The target is a DUF1272 domain-containing protein from Gluconacetobacter.

Target sequence: MLEMRPNCECCDRDLPPSDMGALICSFECTFCVSCAENRLGGRCPNCGGNLVARPTRADHFLEKSPASTTRVLKPEGCAPSFG

Starting minibinder sequence: SKPLREKYDGMVNFTVHLKDKEKLDEYYKRMQGVVPILLEKLKELGAVDVEVEKMKSGNLGVWFYFEKKISLELNKKIDKKLLENKDIIKEVLQ

The predicted pose of the binder on its target:
């Protein structure tokens, strides 16, 4: 089953299942459109595969098969972060 | 009016990680005061607007907007300029 992940791995932007700006690789690593296009050049930094638009999941299926709440953040070599 | 992300074709962001997440609203206000300075420094690279977002992680996102889509090369220049101004950004955390 496709894992719907909660955030961009580059910049931590929230990417709820309804967000049309989430891109994924074949292993479901998840990035926002800004990082995917402008920083990653359309390629996943983990597997090297291409990034494609994440499909939506209908609301009644989200009730049965909810999105993951596990956040992954790996900003190094991808997006600047401070703090 | 339209959300800023719908007004502009280009956007670049960074994240401020907050150690004291109970002060999210306070840090949000501080960052709102700082972003005009950062926008002025990014105008030479084409930045036209900025906004601050409170994220569910308890961190702050800062978004710069551009009239045109951002190339990989321009994004590298923008990120470099932000890193060169890290002290201004980190002042929020004082």
């Amino acid at each position: 089953m496709l894992e719907m992940r909660p955030n961009c791995e580059c910049c931590d932007r929230d990417l709820p299942p309804s967000d049309m700006g989430a891109l994924i690789c074949s292993f479901e690593c998840t990035f926002c459109v800004s990082c995917a296009e402008n920083r990653l050049g359309g390629r996943c930094p983990n597997c090297g595969g291409n990034l494609v638009a994440r499909p939506t999941r209908a609301d009644h299926f989200l009730e049965k098969s909810p999105a993951s709440t596990t956040r992954v953040l790996k900003p190094e070599g991808c997006a600047p972060s401070f703090g | 009016s339209k959300p800023l992300r719908e007004k502009y074709d280009g956007m670049v962001n960074f994240t401020v990680h907050l150690k004291d997440k109970e002060k999210l609203d306070e840090y949000y206000k501080r960052m709102q005061g700082v972003v005009p300075i950062l926008l002025e420094k990014l105008k030479e690279l084409g930045a036209v607007d900025v906004e601050v977002e409170k994220m569910k992680s308890g961190n702050l996102g800062v978004w710069f907007y551009f009239e045109k889509k951002i190339s990989l090369e321009l994004n590298k220049k923008i990120d470099k300029k932000l890193l060169e101004n890290k002290d201004i950004i980190k002042e929020v955390l004082q």

All structures and binding outcomes here are computed by a model rather than measured.

## Round 1: V12K and T15Y

What do V12K and T15Y do in the binder's first strand? The calculation strongly disfavors them. Originally, V12 grazes the target, while T15 hydrogen-bonds to the backbone of target C11 and F82. The variant cannot be placed reliably on the target, so its contacts are unknown, though either larger side chain might crowd the strand.

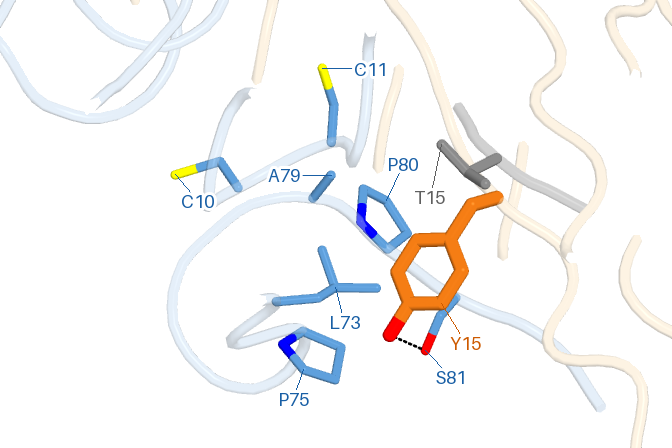
T15Y near target C11, L73 and S81, with the old side chain gray, the new one orange and target residues blue. The close-ups each come from a single predicted structure, whose polar contacts are dashed; the discussion ignores those that don't recur across predictions.

## Round 2: V12I and K86E

How about V12I, paired with K86E in the binder's second helix? This is expected to be a weaker binder than the starting design. Binder I12 now rests against target R39, and E86 touches target F82 as the lysine did. These contacts leave the decline unexplained.

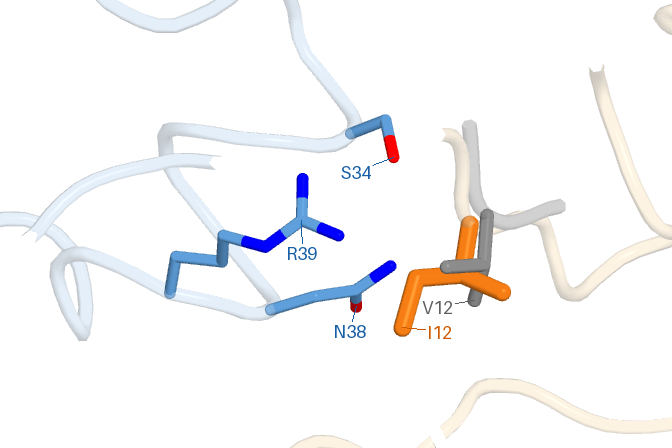
V12I beside target S34, N38 and R39.

## Round 3: N13L and M55S

What happens with N13L in the first strand and M55S in the second? By the model, binding becomes far less likely. Leucine cannot make the side-chain hydrogen bond that binder N13 offers target R39, and serine has less surface than M55 to lay against target D12. With no dependable structure for the variant, either could be responsible.

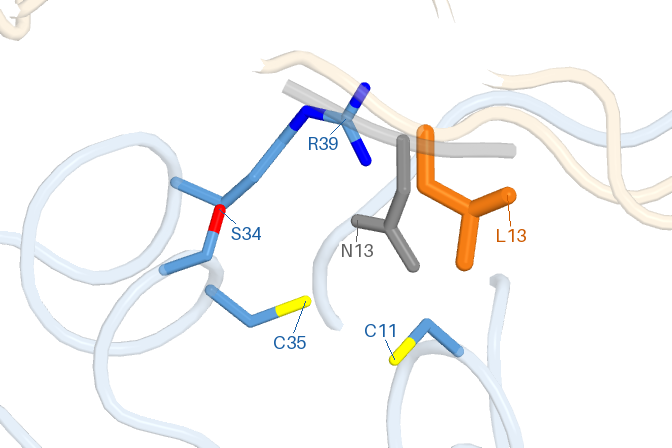
N13L among target C11, C35 and R39.

## Round 4: L83V and L93W

Do L83V and L93W, both in the second helix, make a difference? Predicted binding is about the same, and the starting design stays. The shorter binder V83 nearly loses touch with target P80 and F82, while W93 reaches target F82 as well as G83. Gains and losses may cancel.

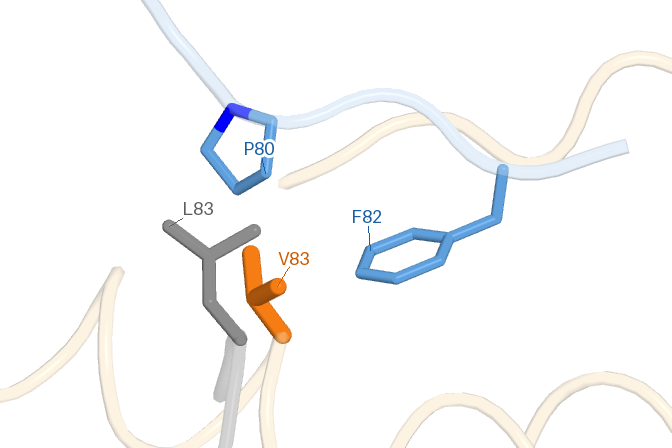
L83V next to target P80 and F82.

## Round 5: I70V and L83H

What about I70V in a loop, with L83H in the second helix? The calculation has no real preference, so neither is kept. Binder V70 eases away from target N38, and H83 keeps target F82 but lets go of P80. Position 83 again appears to tolerate change.

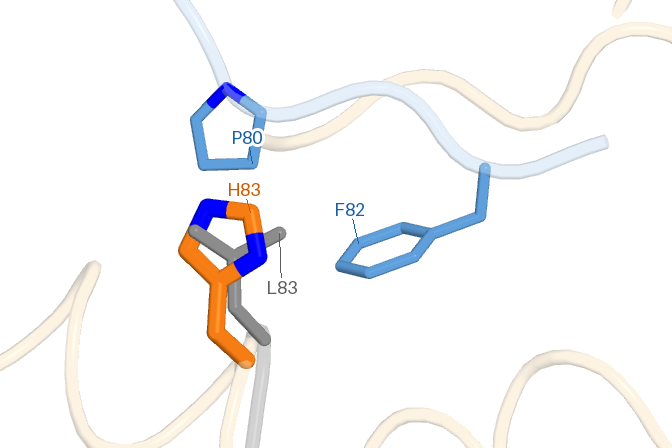
L83H next to target P80 and F82.

## Round 6: L72S and L82F

How does the second helix take L72S and L82F? The pair is disfavored by the calculation. Binder L72 covers target N38, R39 and G41, whereas serine only hydrogen-bonds to the backbone of N38. The binder's new phenylalanine meets the target's F82, but binder F14 loses that same contact, so the added ring may merely replace an existing one.

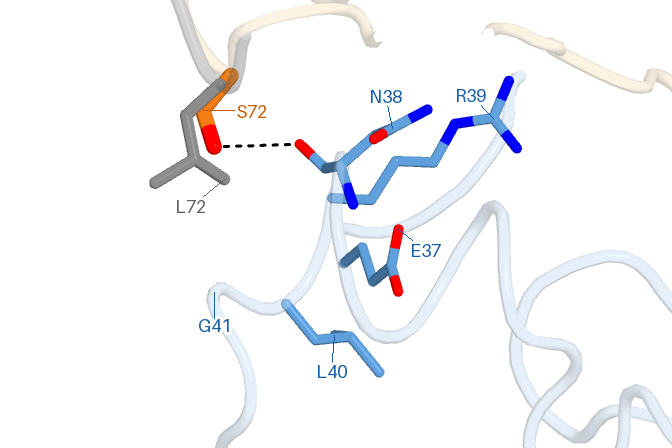
L72S facing target N38, R39 and G41.

## Round 7: H17E and I70V

What comes of two loop substitutions, H17E and I70V? The result is expected to be a stronger binder and becomes the best design so far. Binder E17 keeps the backbone pairing with target F82 and adds a hydrogen bond to target S81. V70 sits against target N38, as isoleucine did. The new bond is a plausible cause, although H17E is not tested alone.

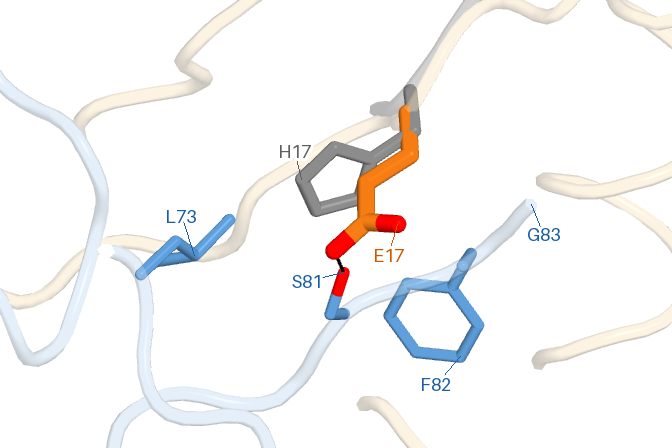
H17E alongside target S81, F82 and G83.

## Round 8: M11E and T15I

Building on that, how do M11E and T15I fare in the first strand? The calculation favors them, and both carry forward. Binder M11 leaned on target S34; glutamate does too, and adds a salt bridge to target R13.

Binder I15 gives up threonine's hydrogen bond to target C11 but nestles among target C11, L73, A79 and S81, with its backbone pairing intact. Both the charge match and the nonpolar fit could contribute.

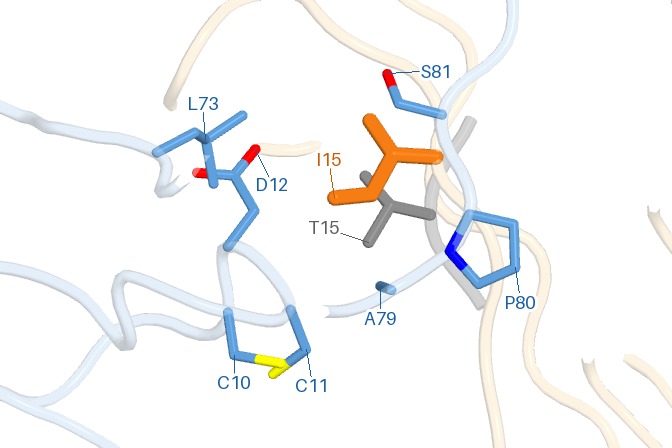
T15I among target C11, L73, A79 and S81.

## Round 9: L72E and D79Q

What if L72E and D79Q move a negative charge along the second helix? The variant is much less likely to bind, by the model. Binder E72 loses leucine's hold on target N38 and R39. Neutral Q79 still touches target P80 but cannot form aspartate's salt bridge with R39. Together, the losses suggest that the region around this arginine matters.

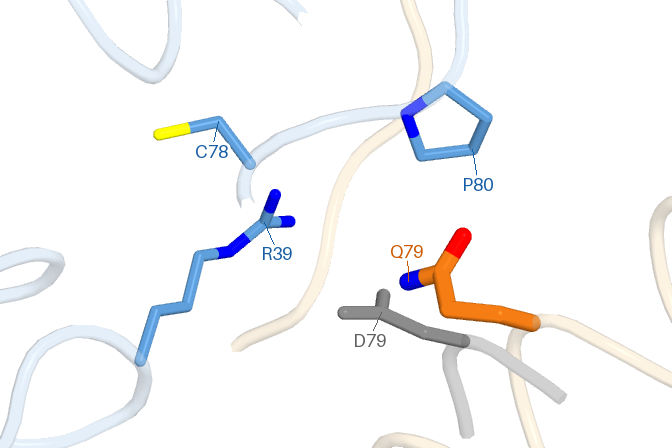
D79Q near target R39 and P80.

## Round 10: N13T and E17V

Where do N13T in the first strand and E17V in the following loop lead? They give a far weaker predicted binder. Binder T13 lacks asparagine's side-chain hydrogen bonds to target C11 and R39, and V17 cannot make glutamate's bond to target S81. Both retain their own backbone bonds, which apparently are not enough.

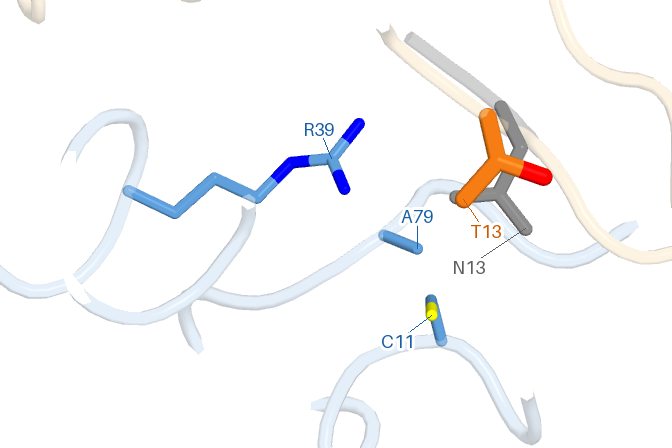
N13T beside target C11, R39 and A79.

## Round 11: I15A and M55V

What is the effect of smaller side chains on the first two strands, I15A and M55V? The calculation heavily disfavors them. Binder V55 still meets target D12, but A15 loses isoleucine's contacts with target C11, L73, A79 and S81, probably leaving that patch uncovered. The salt bridge from binder K56 to target D14 also disappears.

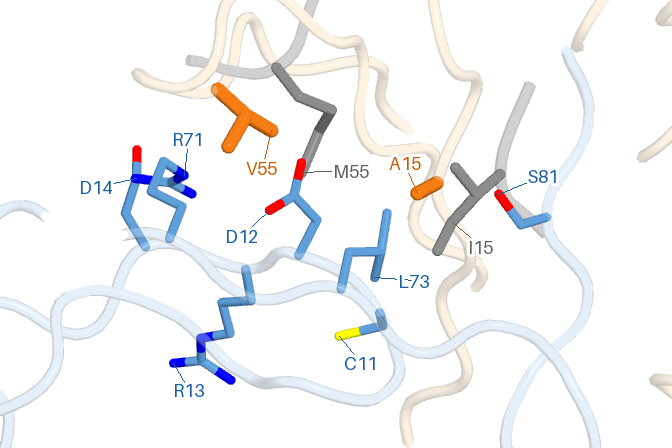
I15A and M55V with target C11, D12, L73 and S81.

## Round 12: N13F and L72M

How does N13F in the first strand combine with L72M in the second helix? By the model, binding is about as likely as before, and neither is adopted. Binder F13 trades asparagine's side-chain hydrogen bonds for contact with target C10, C11, C35 and A79. Meanwhile, M72 touches target G41 in place of N38 and R39, possibly offsetting a gain from the ring.

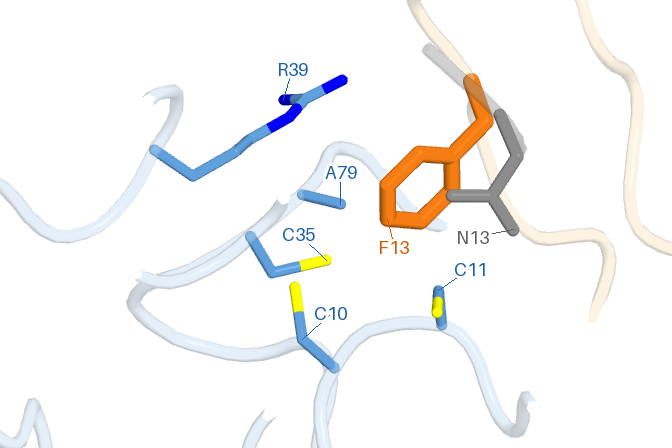
N13F among target C10, C11, C35 and A79.

## Round 13: N13F and G61N

And if N13F comes with G61N in the third strand? This pair is expected to make a stronger binder, and both join the best design so far. Binder F13 covers the same patch, this time with L72 retained. Where glycine had no lasting contact, binder N61 hydrogen-bonds to the backbone of target C11. It may take over a job that N13 did, leaving the ring to supply nonpolar contact.

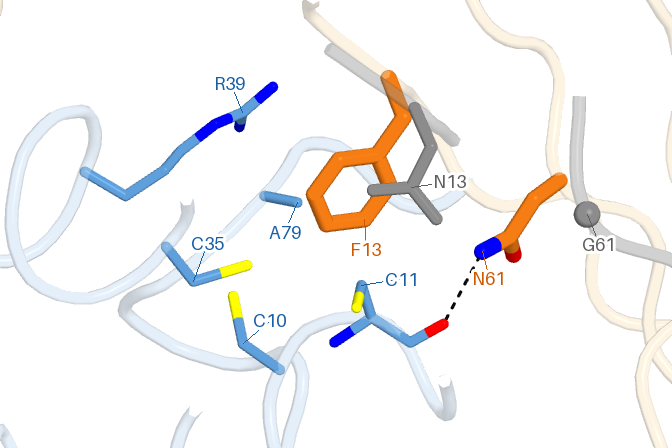
N13F and G61N with target C10, C11, C35 and R39.

## Round 14: V16I and N61L

What follows from V16I in the first strand and N61L in the third? The model makes binding far less likely. Binder position 16 only brushes target F82 either way. L61 touches target C11 but cannot hydrogen-bond to its backbone as asparagine does, which makes it the likelier cause.

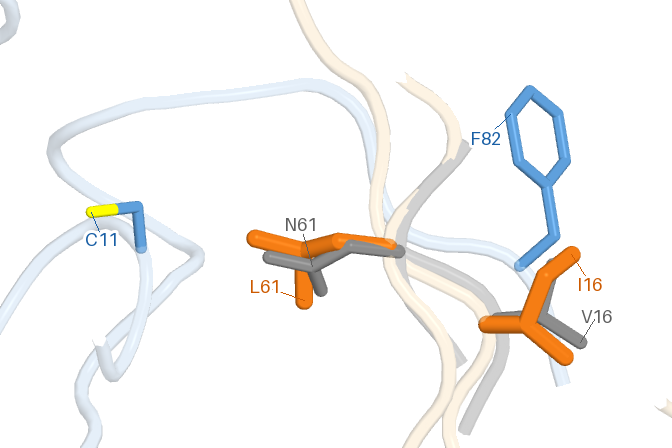
N61L and V16I with target C11 and F82.

## Round 15: E11F and E17A

What happens when E11F and E17A replace the glutamates in the first strand and following loop? A much weaker binder is expected. Binder F11 lies against target S34 and N38 but forfeits the salt bridge to R13 and the hydrogen bond to S34. A17 loses target S81. Added nonpolar contact seems a poor exchange for these polar interactions.

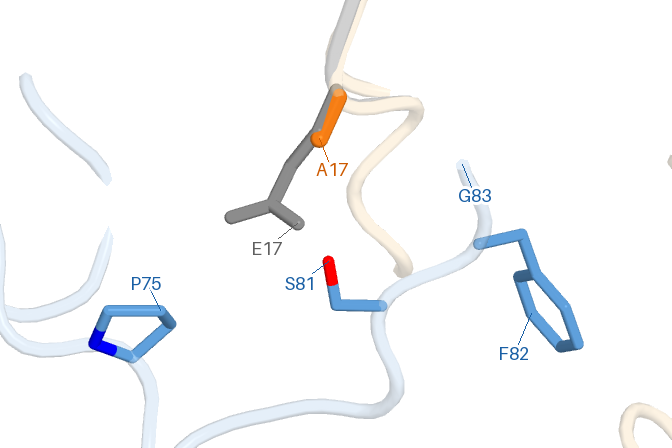
E17A near target P75, S81 and F82.

## Round 16: I15K and N61I

How do the first and third strands respond to I15K and N61I? The pair is strongly disfavored by the calculation. Binder K15 gains a hydrogen bond to the backbone of target C10 but loses contact with P75. I61, like leucine earlier, touches target C11 without a hydrogen bond, adding to the case that this bond matters.

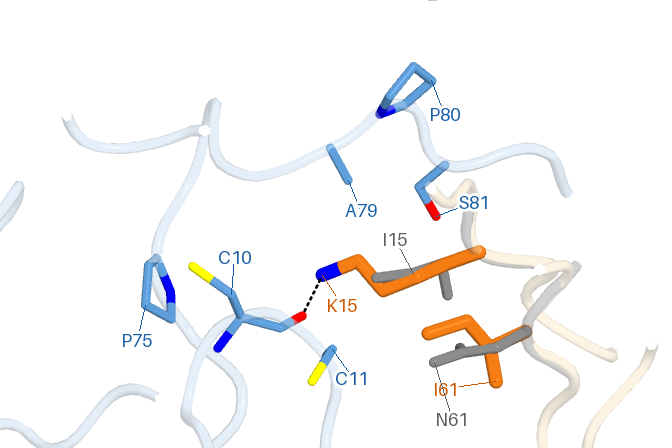
I15K and N61I with target C10, C11, P75 and S81.

## Round 17: S57K and L83M

What about S57K in a loop and L83M in the second helix? By the model, this variant is less likely to bind. Binder M83 preserves the contact with target F82. K57 stretches across target D12, R71 and L73 but loses serine's side-chain hydrogen bond to D12. That loss, or a positive charge near R71, may be the cost.

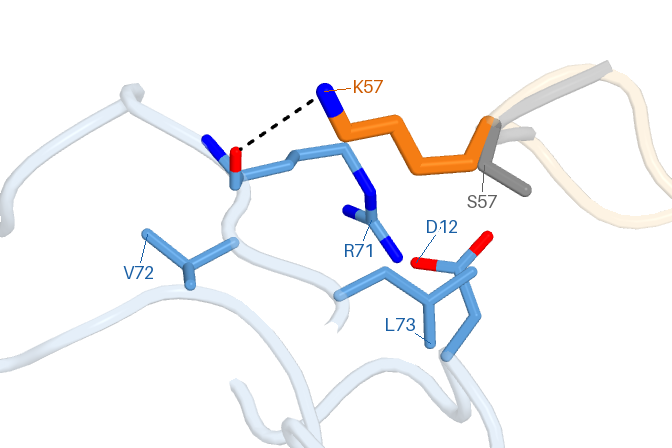
S57K beside target D12, R71 and L73.

## Round 18: I15W and D79E

What do larger side chains bring, with I15W in the first strand and D79E in the second helix? The expected result is a weaker binder. Binder E79 maintains the salt bridge to target R39, and W15 spreads over the target's tail, adding hydrogen bonds to A79 and P80. However, binder E17 loses its bonds to target S81 and F82, suggesting that the bulky ring disturbs neighboring interactions.

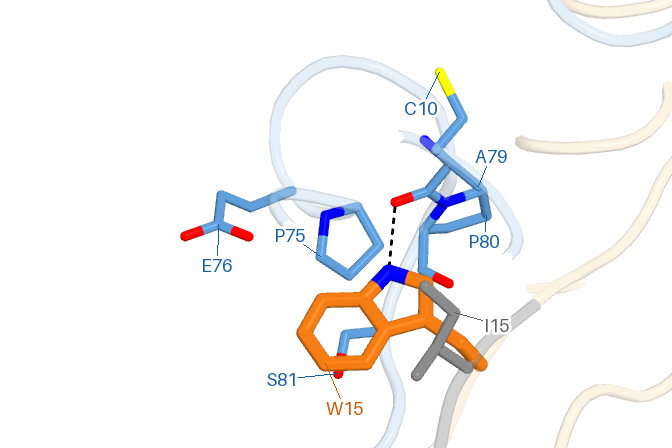
I15W among target P75, E76, A79, P80 and S81.

## Round 19: V12A and K90L

How do V12A in the first strand and K90L in the second helix fare? The calculation favors them, and both are kept. Binder position 12 only skims target R39 before and after, while L90 settles against target F82, which lysine hardly reached. Elsewhere, binder F13 gains contact with target R39, and binder N75 bonds to the backbone of target N38. Leucine suits an aromatic partner and alanine may allow a closer fit, but their effects cannot be separated.

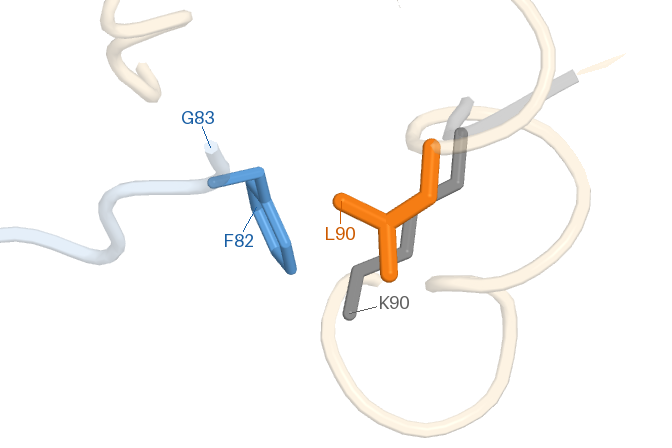
K90L next to target F82 and G83.

## What this target wants

The best design overall carries M11E, V12A, N13F, T15I, H17E, G61N, I70V and K90L. It is expected to be a far stronger binder than the starting design, and its interface is confidently predicted.

Final sequence: SKPLREKYDGEAFFIVELKDKEKLDEYYKRMQGVVPILLEKLKELGAVDVEVEKMKSGNLNVWFYFEKKVSLELNKKIDKKLLENKDIILEVLQ

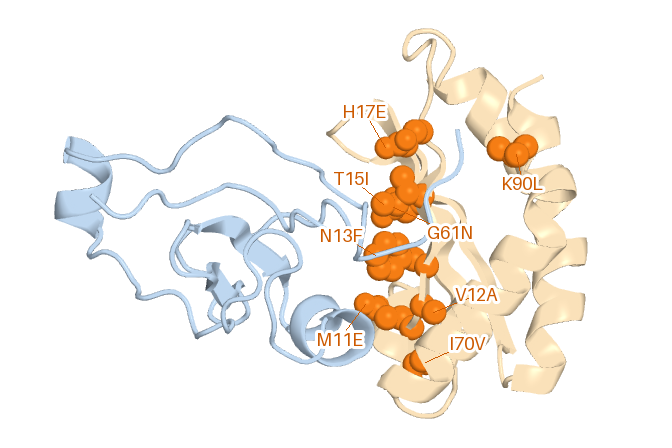
The final complex, with the target pale blue, the binder pale orange and side chains that differ from the start as orange spheres.

The predictions favor a binder whose backbone pairs with target P80 and F82 through positions 15 and 17. Along that stretch, they prefer a medium-sized nonpolar isoleucine at 15 and an aromatic ring at 13, covering target C10, C11, C35 and A79. Binder F14, L83, I89 and L90 give target F82 nonpolar surroundings.

Around these contacts, the favored polar side chains have specific partners: glutamate at 11 for target R13 and S34, glutamate at 17 for target S81, serine at 57 for target D12, and asparagine at 61 for the backbone of target C11. Target R39 is served by an acid at binder position 79 and a leucine at 72.

The calculation disfavors designs that enlarge binder position 12, put a tiny, charged or bulky aromatic residue at 15, make 17 or 61 nonpolar, or make 72 polar. Because substitutions come in pairs, each preference remains an inference. The recurring lesson is that extra contact often fails to improve predicted binding when a well-placed hydrogen bond or salt bridge is lost without replacement.